# Designing a minibinder for shikimate kinase

The surface that the binder covers on shikimate kinase from *Anaerotruncus colihominis* is built from helices and loops, with charged side chains interspersed among nonpolar ones. Every structure here is a computer model, and every binding outcome is predicted rather than measured.

Target sequence: MNNILLCGFMGCGKTTVGKRLAALTGREYIDLDHEIELEAGMTIPELFERFGEQEFRDREHAAVAALARRIGCIVSTGGGAMTFPRNVSAVSPDDRIVFLDTPFEVCYERIRDSDRPIVRRSTPNELRRLFETRRAAYQTAASVILPGDDTPDNLAHFFETYLF

Starting binder, 74 residues: RRRTMTEDEFDFYVRAFDRLEESMERGEDDEDYVLDMLMMLDDRLYDYEEDEYGQELLERFAEVFRRFFDYFLQ

Predicted starting complex, target first:
């Protein structure tokens, strides 16, 4: 019955835990940004360029609200989705927002060798600032906060035992 | 990650960066919006990292990202 909406900073383990949990429980894994793009018929950057920020934010809100029509999904949310109170309020009371609160040092160690421009072009202090900004918003949004530095299998076992 | 970029795709990304910078300079965007867009552009452009147009856009990304810090995180 419950959907699980995962949020967390880059490197927190959100995708790995989400996919492992879906596999363990036989549940559907959903990437919320991908769902937005499918519904829109275009990529999110195309939405921003053509229609502006508000159109994307309205579609993101609608995608969150539409999860109420789904059952038992594991949903990976985009980095900003759960930072907006309107989106958090749109989550069904039957669902759970789960923040994978992985320490910055663990997130950083997971991403530091990435070829991605944001990682290559940022100092560790700059990445820590981004992390801290996002962490505060995730803490406010989530009904469940888990230490995301555990193994994906241990986290998935916790979900199966206590949240489903 | 060995994608090549068309001239139309390049022009699109240029306009996307222009729009984002204009919004930051007007003070209309909040930090989370700008960060989301920067992270999405980063992810998309990474597929083009070996492409000539892609390399130009990655340099543009670095410039816009530095301004993001100046506006929001200084």
């Amino acid at each position: 019955m419950n959907n699980i909406l995962l949020c967390g900073f880059m490197g927190c383990g959100k995708t790995t835990v989400g996919k492992r949990l879906a596999a363990l429980t036989g549940r559907e894994y959903i990437d919320l940004d991908h769902e937005i793009e499918l519904e829109a018929g275009m990529t999110i950057p195309e939405l921003f360029e053509r229609f502006g920020e508000q159109e994307f934010r309205d579609r993101e809100h609608a995608a969150v609200a539409a999860l109420a029509r789904r059952i038992g999904c594991i949903v990976s949310t985009g980095g900003g989705a759960m930072t907006f109170p309107r989106n958090v309020s749109a989550v069904s009371p039957d669902d759970r927002i789960v923040f994978l609160d992985t320490p910055f040092e663990v997130c950083y160690e997971r991403i530091r060798d990435s070829d991605r421009p944001i990682v290559r072009r940022s100092t560790p202090n700059e990445l820590r600032r981004l992390f801290e900004t996002r962490r505060a918003a995730y803490q406010t949004a989530a009904s469940v906060i888990l230490p995301g530095d555990d193994t994906p299998d241990n986290l998935a076992h916790f979900f199966e035992t206590y949240l489903f | 990650r060995r994608r090549t970029m068309t001239e139309d795709e390049f022009d699109f990304y240029v306009r996307a960066f222009d729009r984002l910078e204009e919004s930051m300079e007007r003070g209309e965007d909040d930090e989370d919006y700008v960060l989301d867009m920067l992270m999405m552009l980063d992810d998309r452009l990474y597929d083009y990292e070996e492409d000539e147009y892609g390399q130009e856009l990655l340099e543009r990304f670095a410039e816009v990202f530095r301004r993001f810090f100046d506006y929001f995180l200084q």

Each variant makes replacements in the template, the best design so far. The first template is the starting binder, which has no reliably modelled position on the target.

## 1. F69Y/L73M

The binder's F69 lies in helix 3 and its L73 in the tail, neither with dependable contacts. Is F69Y/L73M predicted to weaken the interaction?

Result: No, the predicted interaction tightens, and this becomes the template. Y69 rests on target E126 and hydrogen-bonds to target R129. M73 lies against target R129 and L130, with a backbone hydrogen bond to R129. The added hydroxyl and flexible methionine may together anchor this end.

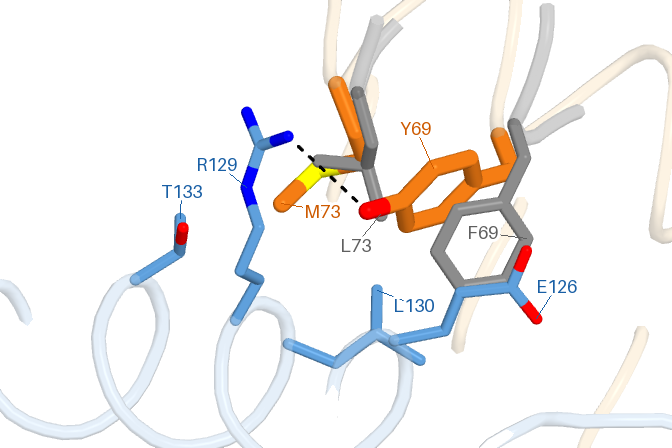
F69Y/L73M near target E126, R129 and L130, with old side chains gray, new ones orange and target residues blue. Only one of the repeated predictions is pictured each time, with dashes for its possible hydrogen bonds; the discussion ignores those that don't recur across predictions.

## 2. F12K/D29Y

In binder helix 1, F12 covers target P45, E46 and E49. The binder's loop residue D29 presses against the like-charged target E53. How is F12K/D29Y expected to compare with the template?

Result: Binding is likely impaired, and the template stays. The binder no longer docks convincingly. Lysine might seem suited to the glutamates, but a ring may cover the proline and neighboring carbon chains better. D29Y could also be responsible.

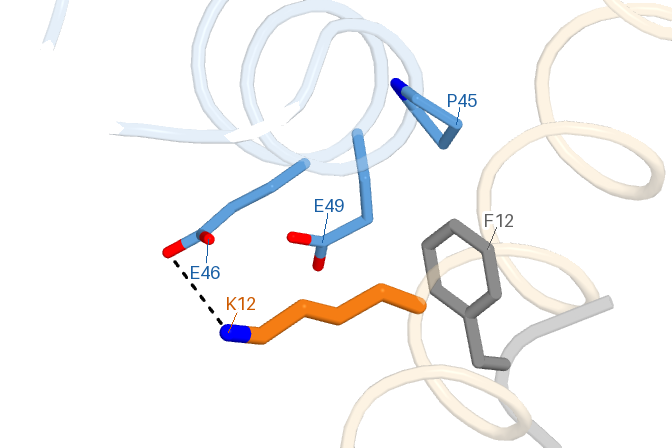
F12K beside target P45, E46 and E49.

## 3. M40Y/L58I

M40 in binder helix 2 touches target I44, and L58 in binder helix 3 touches target P117. Is M40Y/L58I a stronger binder in the model?

Result: Yes, it is predicted to be much stronger and becomes the template. Y40 keeps target I44 and adds packing and a hydrogen bond with target D33. I58 reaches target R121 as well as P117. Broader coverage at both sites plausibly helps, though their shares are unknown.

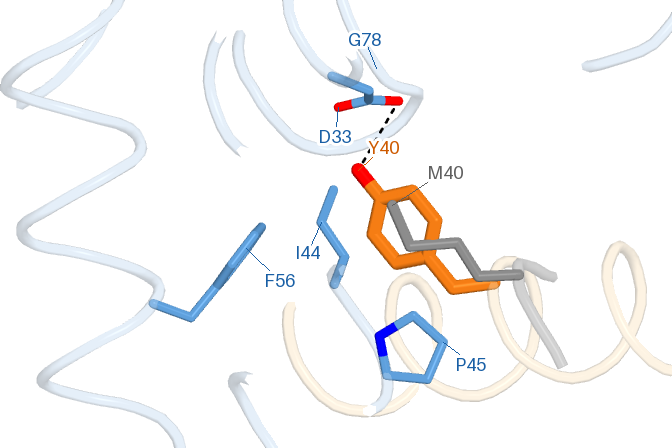
M40Y among target D33, I44, P45 and F56.

## 4. Y33L/F65W

Y33 in binder helix 2 lies against target E53 and F56, hydrogen-bonding to the E53 backbone. F65 in binder helix 3 contacts target I118, S122 and L130. Would Y33L/F65W be expected to bind more weakly or more strongly?

Result: More weakly, most likely, so the template stays. L33 keeps the packing without the hydrogen bond. W65 touches target I118 and hydrogen-bonds to S122 but leaves L130, while binder D32 loses target R134. Position 33 may prefer a ring, or tryptophan may be too bulky.

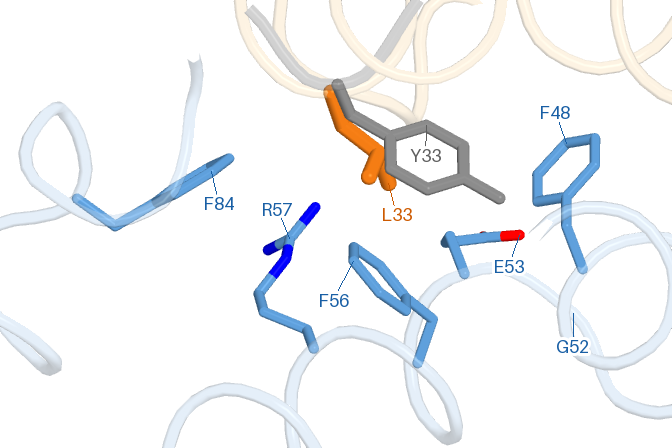
Y33L near target F48, E53 and F56.

## 5. F12R/D30H

Binder F12 covers target P45, E46 and E49. The binder's loop residue D30 touches target F84 and makes a backbone hydrogen bond with target E53. Suppose we swap in F12R/D30H: is that a predicted upgrade?

Result: No, a predicted downgrade, and the template stays. R12 only grazes the target glutamates, while H30 leaves target F84 and packs and hydrogen-bonds with E53. This second setback with a positive charge at 12 suggests that the ring matters, though neither variant isolates it.

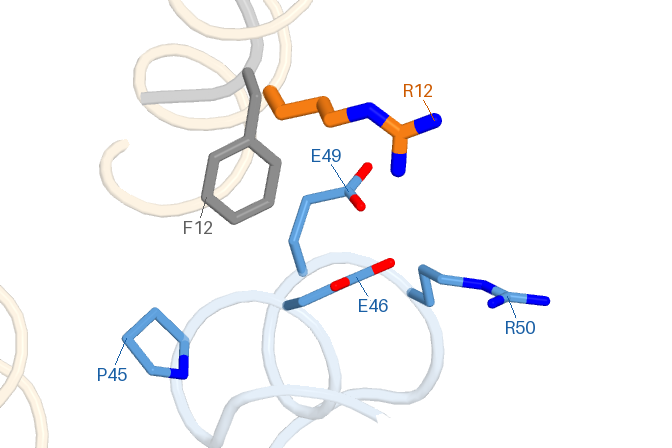
F12R beside target P45, E46 and E49.

## 6. R19M/F65L

R19 in binder helix 1 leans on target E49 and F51 and hydrogen-bonds to the target backbone at E49 and R50. Binder F65 contacts target I118, S122 and L130. Does R19M/F65L weaken the modelled interaction?

Result: No, predicted binding is essentially unaffected, and the template stays. M19 touches target F48 and E49, and L65 touches target I118 and R121. Binder Y69 picks up target S122 and L130, perhaps compensating for the smaller leucine.

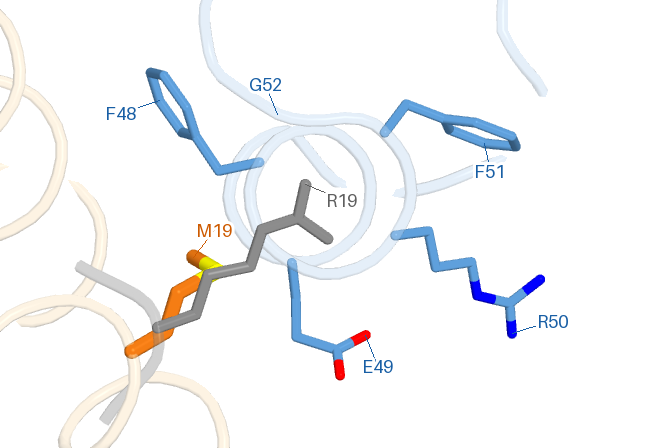
R19M near target F48, E49, R50 and F51.

## 7. L45Q/F61Y

L45 in binder helix 2 just brushes target P117, while F61 in binder helix 3 sits on target P117 and I118. What binding outcome is expected for L45Q/F61Y?

Result: Binding is likely to be severely impaired, and the template stays. The model finds no dependable placement. Both replacements add polar groups near a nonpolar patch, where burial may be costly. Losing L45 could also disturb the binder's own fold.

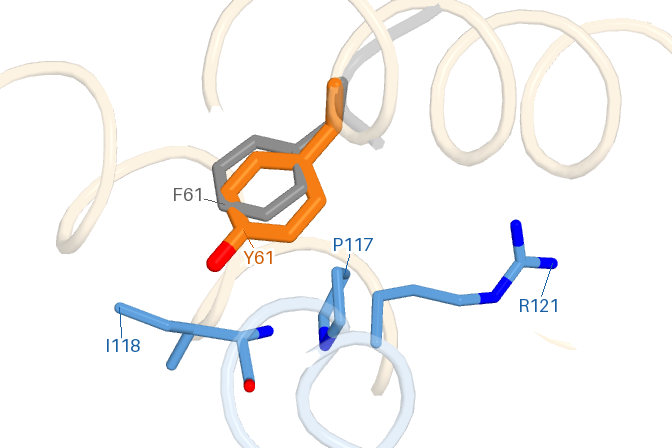
F61Y by target P117, I118 and R121, with the variant overlaid on the template's pose.

## 8. Y33F/Y46A

Binder Y33 contacts target E53 and F56, with its hydrogen bond to the E53 backbone. Y46, also in binder helix 2, lies against target D115 and R116. Is Y33F/Y46A computed to be a stronger binder?

Result: Yes, stronger by prediction, and it becomes the template. F33 adds target F48 to the existing packing, A46 retains target R116, and binder D30 gains a salt bridge to target R57. The hydroxyl at 33 appears dispensable. A plain ring may suit the target's phenylalanines, or alanine may relieve crowding.

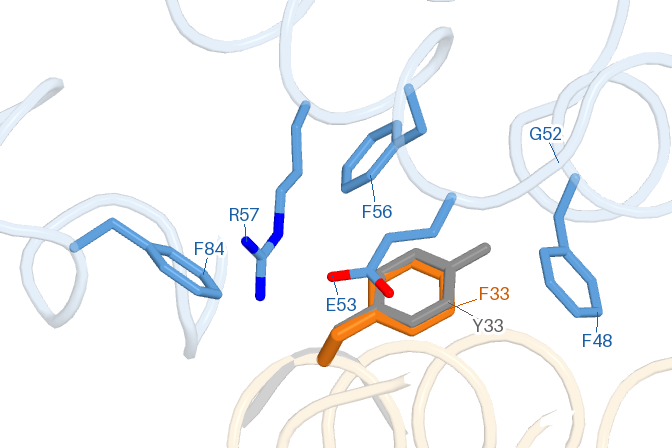
Y33F among target F48, E53, F56 and R57.

## 9. D42S/F65L

D42 in binder helix 2 touches target R116 and I118, forming a salt bridge with the first and a hydrogen bond to the backbone of the second. Binder F65 contacts target I118, S122 and L130. Would D42S/F65L be predicted to bind more weakly or more strongly?

Result: More strongly, most likely, making this the template. S42 gives up target R116 but keeps its packing and hydrogen bond with I118. L65 rests on target R121, and binder Y69 gains a hydrogen bond to target S122. A small neutral residue may sit more easily beside the isoleucine. However, F65L's earlier neutral showing came with a different partner and template, so serine cannot take sole credit.

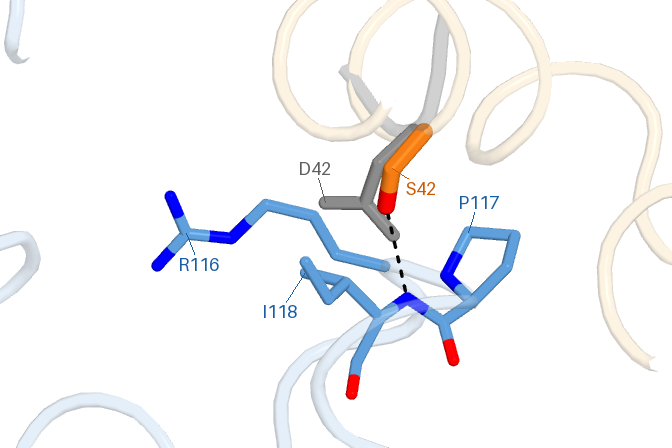
D42S beside target R116, P117 and I118.

## 10. R19K/E59D

Binder R19 lies on target F48 and E49, hydrogen-bonding to the E49 backbone. E59 in binder helix 3 forms a salt bridge with target R121. Suppose we introduce R19K/E59D: is that an upgrade in predicted binding?

Result: No, the prediction is more of a wash, and the template stays. K19 and D59 reproduce the old contacts, probably because each preserves its charge. Small losses elsewhere, including binder I58's contact with target P117, have little apparent effect.

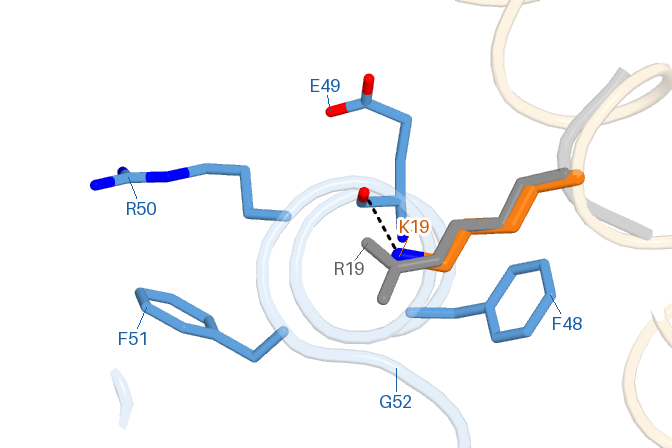
R19K near target F48, E49 and R50.

## 11. R1G/R19K

R1, at the binder's N-terminus, forms a salt bridge with target D115. Binder R19 contacts target F48 and E49. Is R1G/R19K expected to weaken the interaction?

Result: No, the modelled interaction is essentially unchanged, and the template stays. G1 makes no lasting contact, while K19 again stands in for arginine. A salt bridge from a flexible terminus probably contributes little.

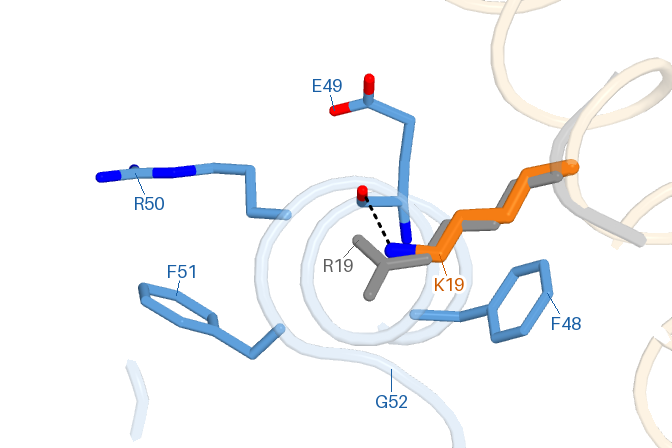
R19K alongside target F48, E49 and F51.

## 12. D29I/Y40N

Binder D29 sits near the like-charged target E53. Binder Y40 spans target D33, I44, P45 and F56, hydrogen-bonding to D33. How should D29I/Y40N compare with the template in predicted binding?

Result: It is likely comparable, so the template stays. I29 nestles against target F48 and E53, whereas N40 keeps only target P45. Relief of charge repulsion may offset the lost ring, or tyrosine may matter less than its contacts suggest.

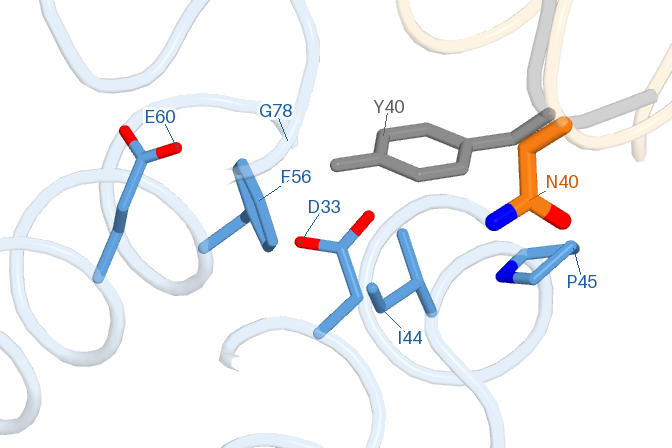
Y40N among target D33, I44, P45 and F56.

## 13. M37F/Y40F

In binder helix 2, M37 touches target F48, and Y40 spans target D33, I44, P45 and F56. Is M37F/Y40F a stronger binder by prediction?

Result: No, it is predicted to be weaker, and the template stays. The binder docks differently, with F37 on target T133 and A136, and F40 on target T83, T133 and A137. A rigid ring at 37 may not fit the original site. The lost hydroxyl is a less convincing explanation, since Y40N also loses the bond to target D33.

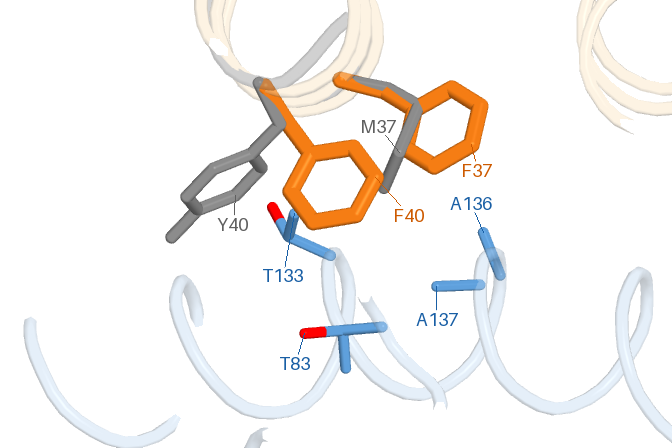
M37F/Y40F near target T83, T133, A136 and A137, with the old binder overlaid on the new pose.

## 14. R44N/E59F

R44 in binder helix 2 touches target T43 and forms a salt bridge with target E37. Binder E59 pairs with target R121. Would R44N/E59F be expected to bind more weakly or more strongly?

Result: Far more weakly, most likely, and the template stays. No reliable docking remains. Each replacement removes a complementary charge, so these pairings on opposite sides of the interface may help orient the binder. Either loss could dominate.

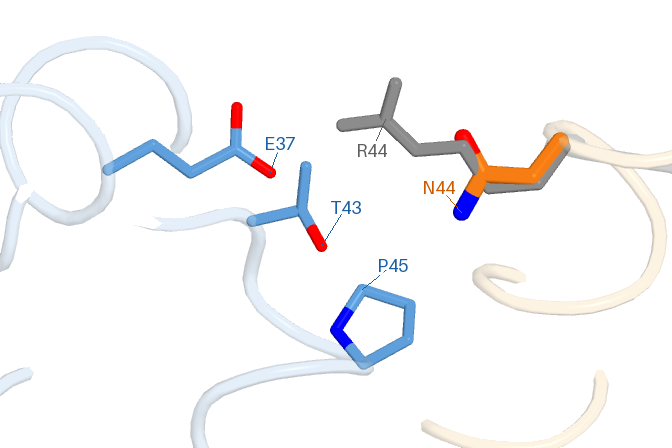
R44N near target E37, T43 and P45, with the variant overlaid on the template's pose.

## 15. D32G/E49K

D32 in binder helix 2 touches target F84 and holds target R134 through a salt bridge and a backbone hydrogen bond. The binder's loop residue E49 pairs with target R120 but lies near the like-charged target D115. Suppose we make D32G/E49K: is that a predicted upgrade?

Result: No, it is computed to be roughly even, and the template stays. G32 keeps only the backbone bond, while K49 forms a salt bridge with target D115. With opposite charges close by, position 49 can apparently use either partner.

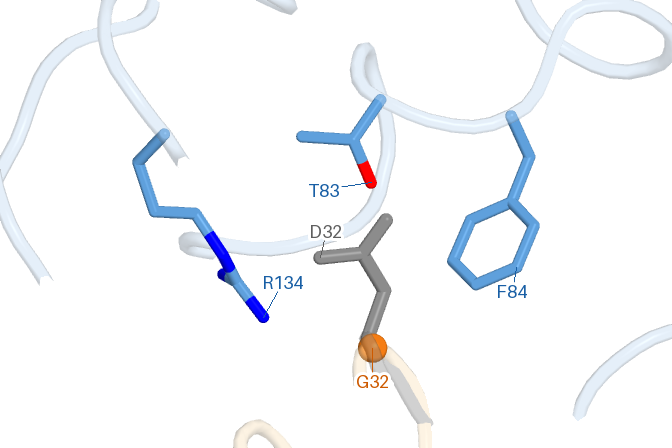
D32G beside target T83, F84 and R134.

## 16. Y40N/M73E

Binder Y40 spans target D33, I44, P45 and F56, and binder M73 lies against target R129 and L130. Does Y40N/M73E weaken the predicted interaction?

Result: No, predicted binding is essentially unaffected, and the template stays. N40 again touches only target P45. E73 keeps target R129 but approaches the like-charged E126. New polar contacts, including a salt bridge from binder E31 to target R129, may compensate. Tyrosine at 40 again appears replaceable.

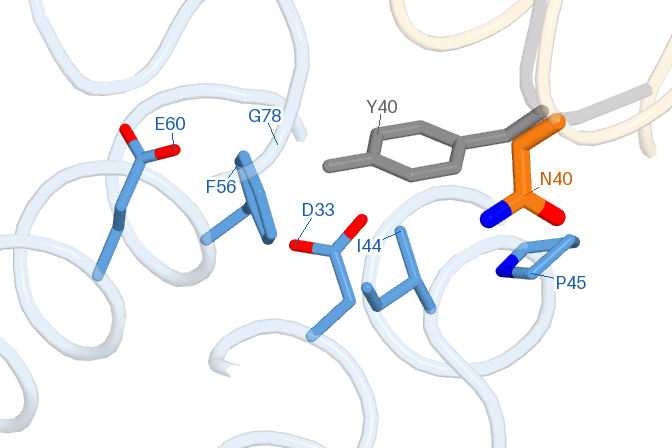
Y40N near target D33, I44, P45 and F56.

## What the predictions favor

Variant 9 is the best design overall, with a confidently modelled interface and far better predicted binding than the start. It carries Y33F/M40Y/D42S/Y46A/L58I/F65L/F69Y/L73M.

Final binder: RRRTMTEDEFDFYVRAFDRLEESMERGEDDEDFVLDMLMYLSDRLADYEEDEYGQELIERFAEVLRRFYDYFMQ

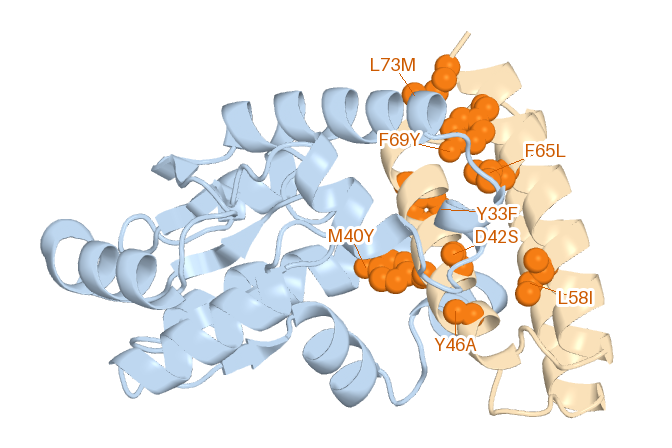
The final complex, with the target pale blue, the binder pale orange and side chains that differ from the start as orange spheres.

Because replacements came in pairs, individual preferences remain inferences. The predictions favor phenylalanine at binder 12 over target P45, at 33 against target F48 and F56, and at 61 on target P117 and I118. Around that last patch, they favor isoleucine at binder 58, a small hydrogen-bonding residue at 42 and alanine at 46. Leucine at binder 65 leaves Y69 access to target S122.

They also favor keeping arginine at binder 44 opposite target E37 and an acid at 59 opposite target R121. Binder positions 1, 19, 29, 32, 49 and 73 are more forgiving, and position 40 accepts asparagine as well as tyrosine.

The changes to avoid, on these predictions, are a positive charge at binder 12, added polarity at 45 and 61, extra bulk at 37 or 65, and removal of the charges at 44 and 59 together.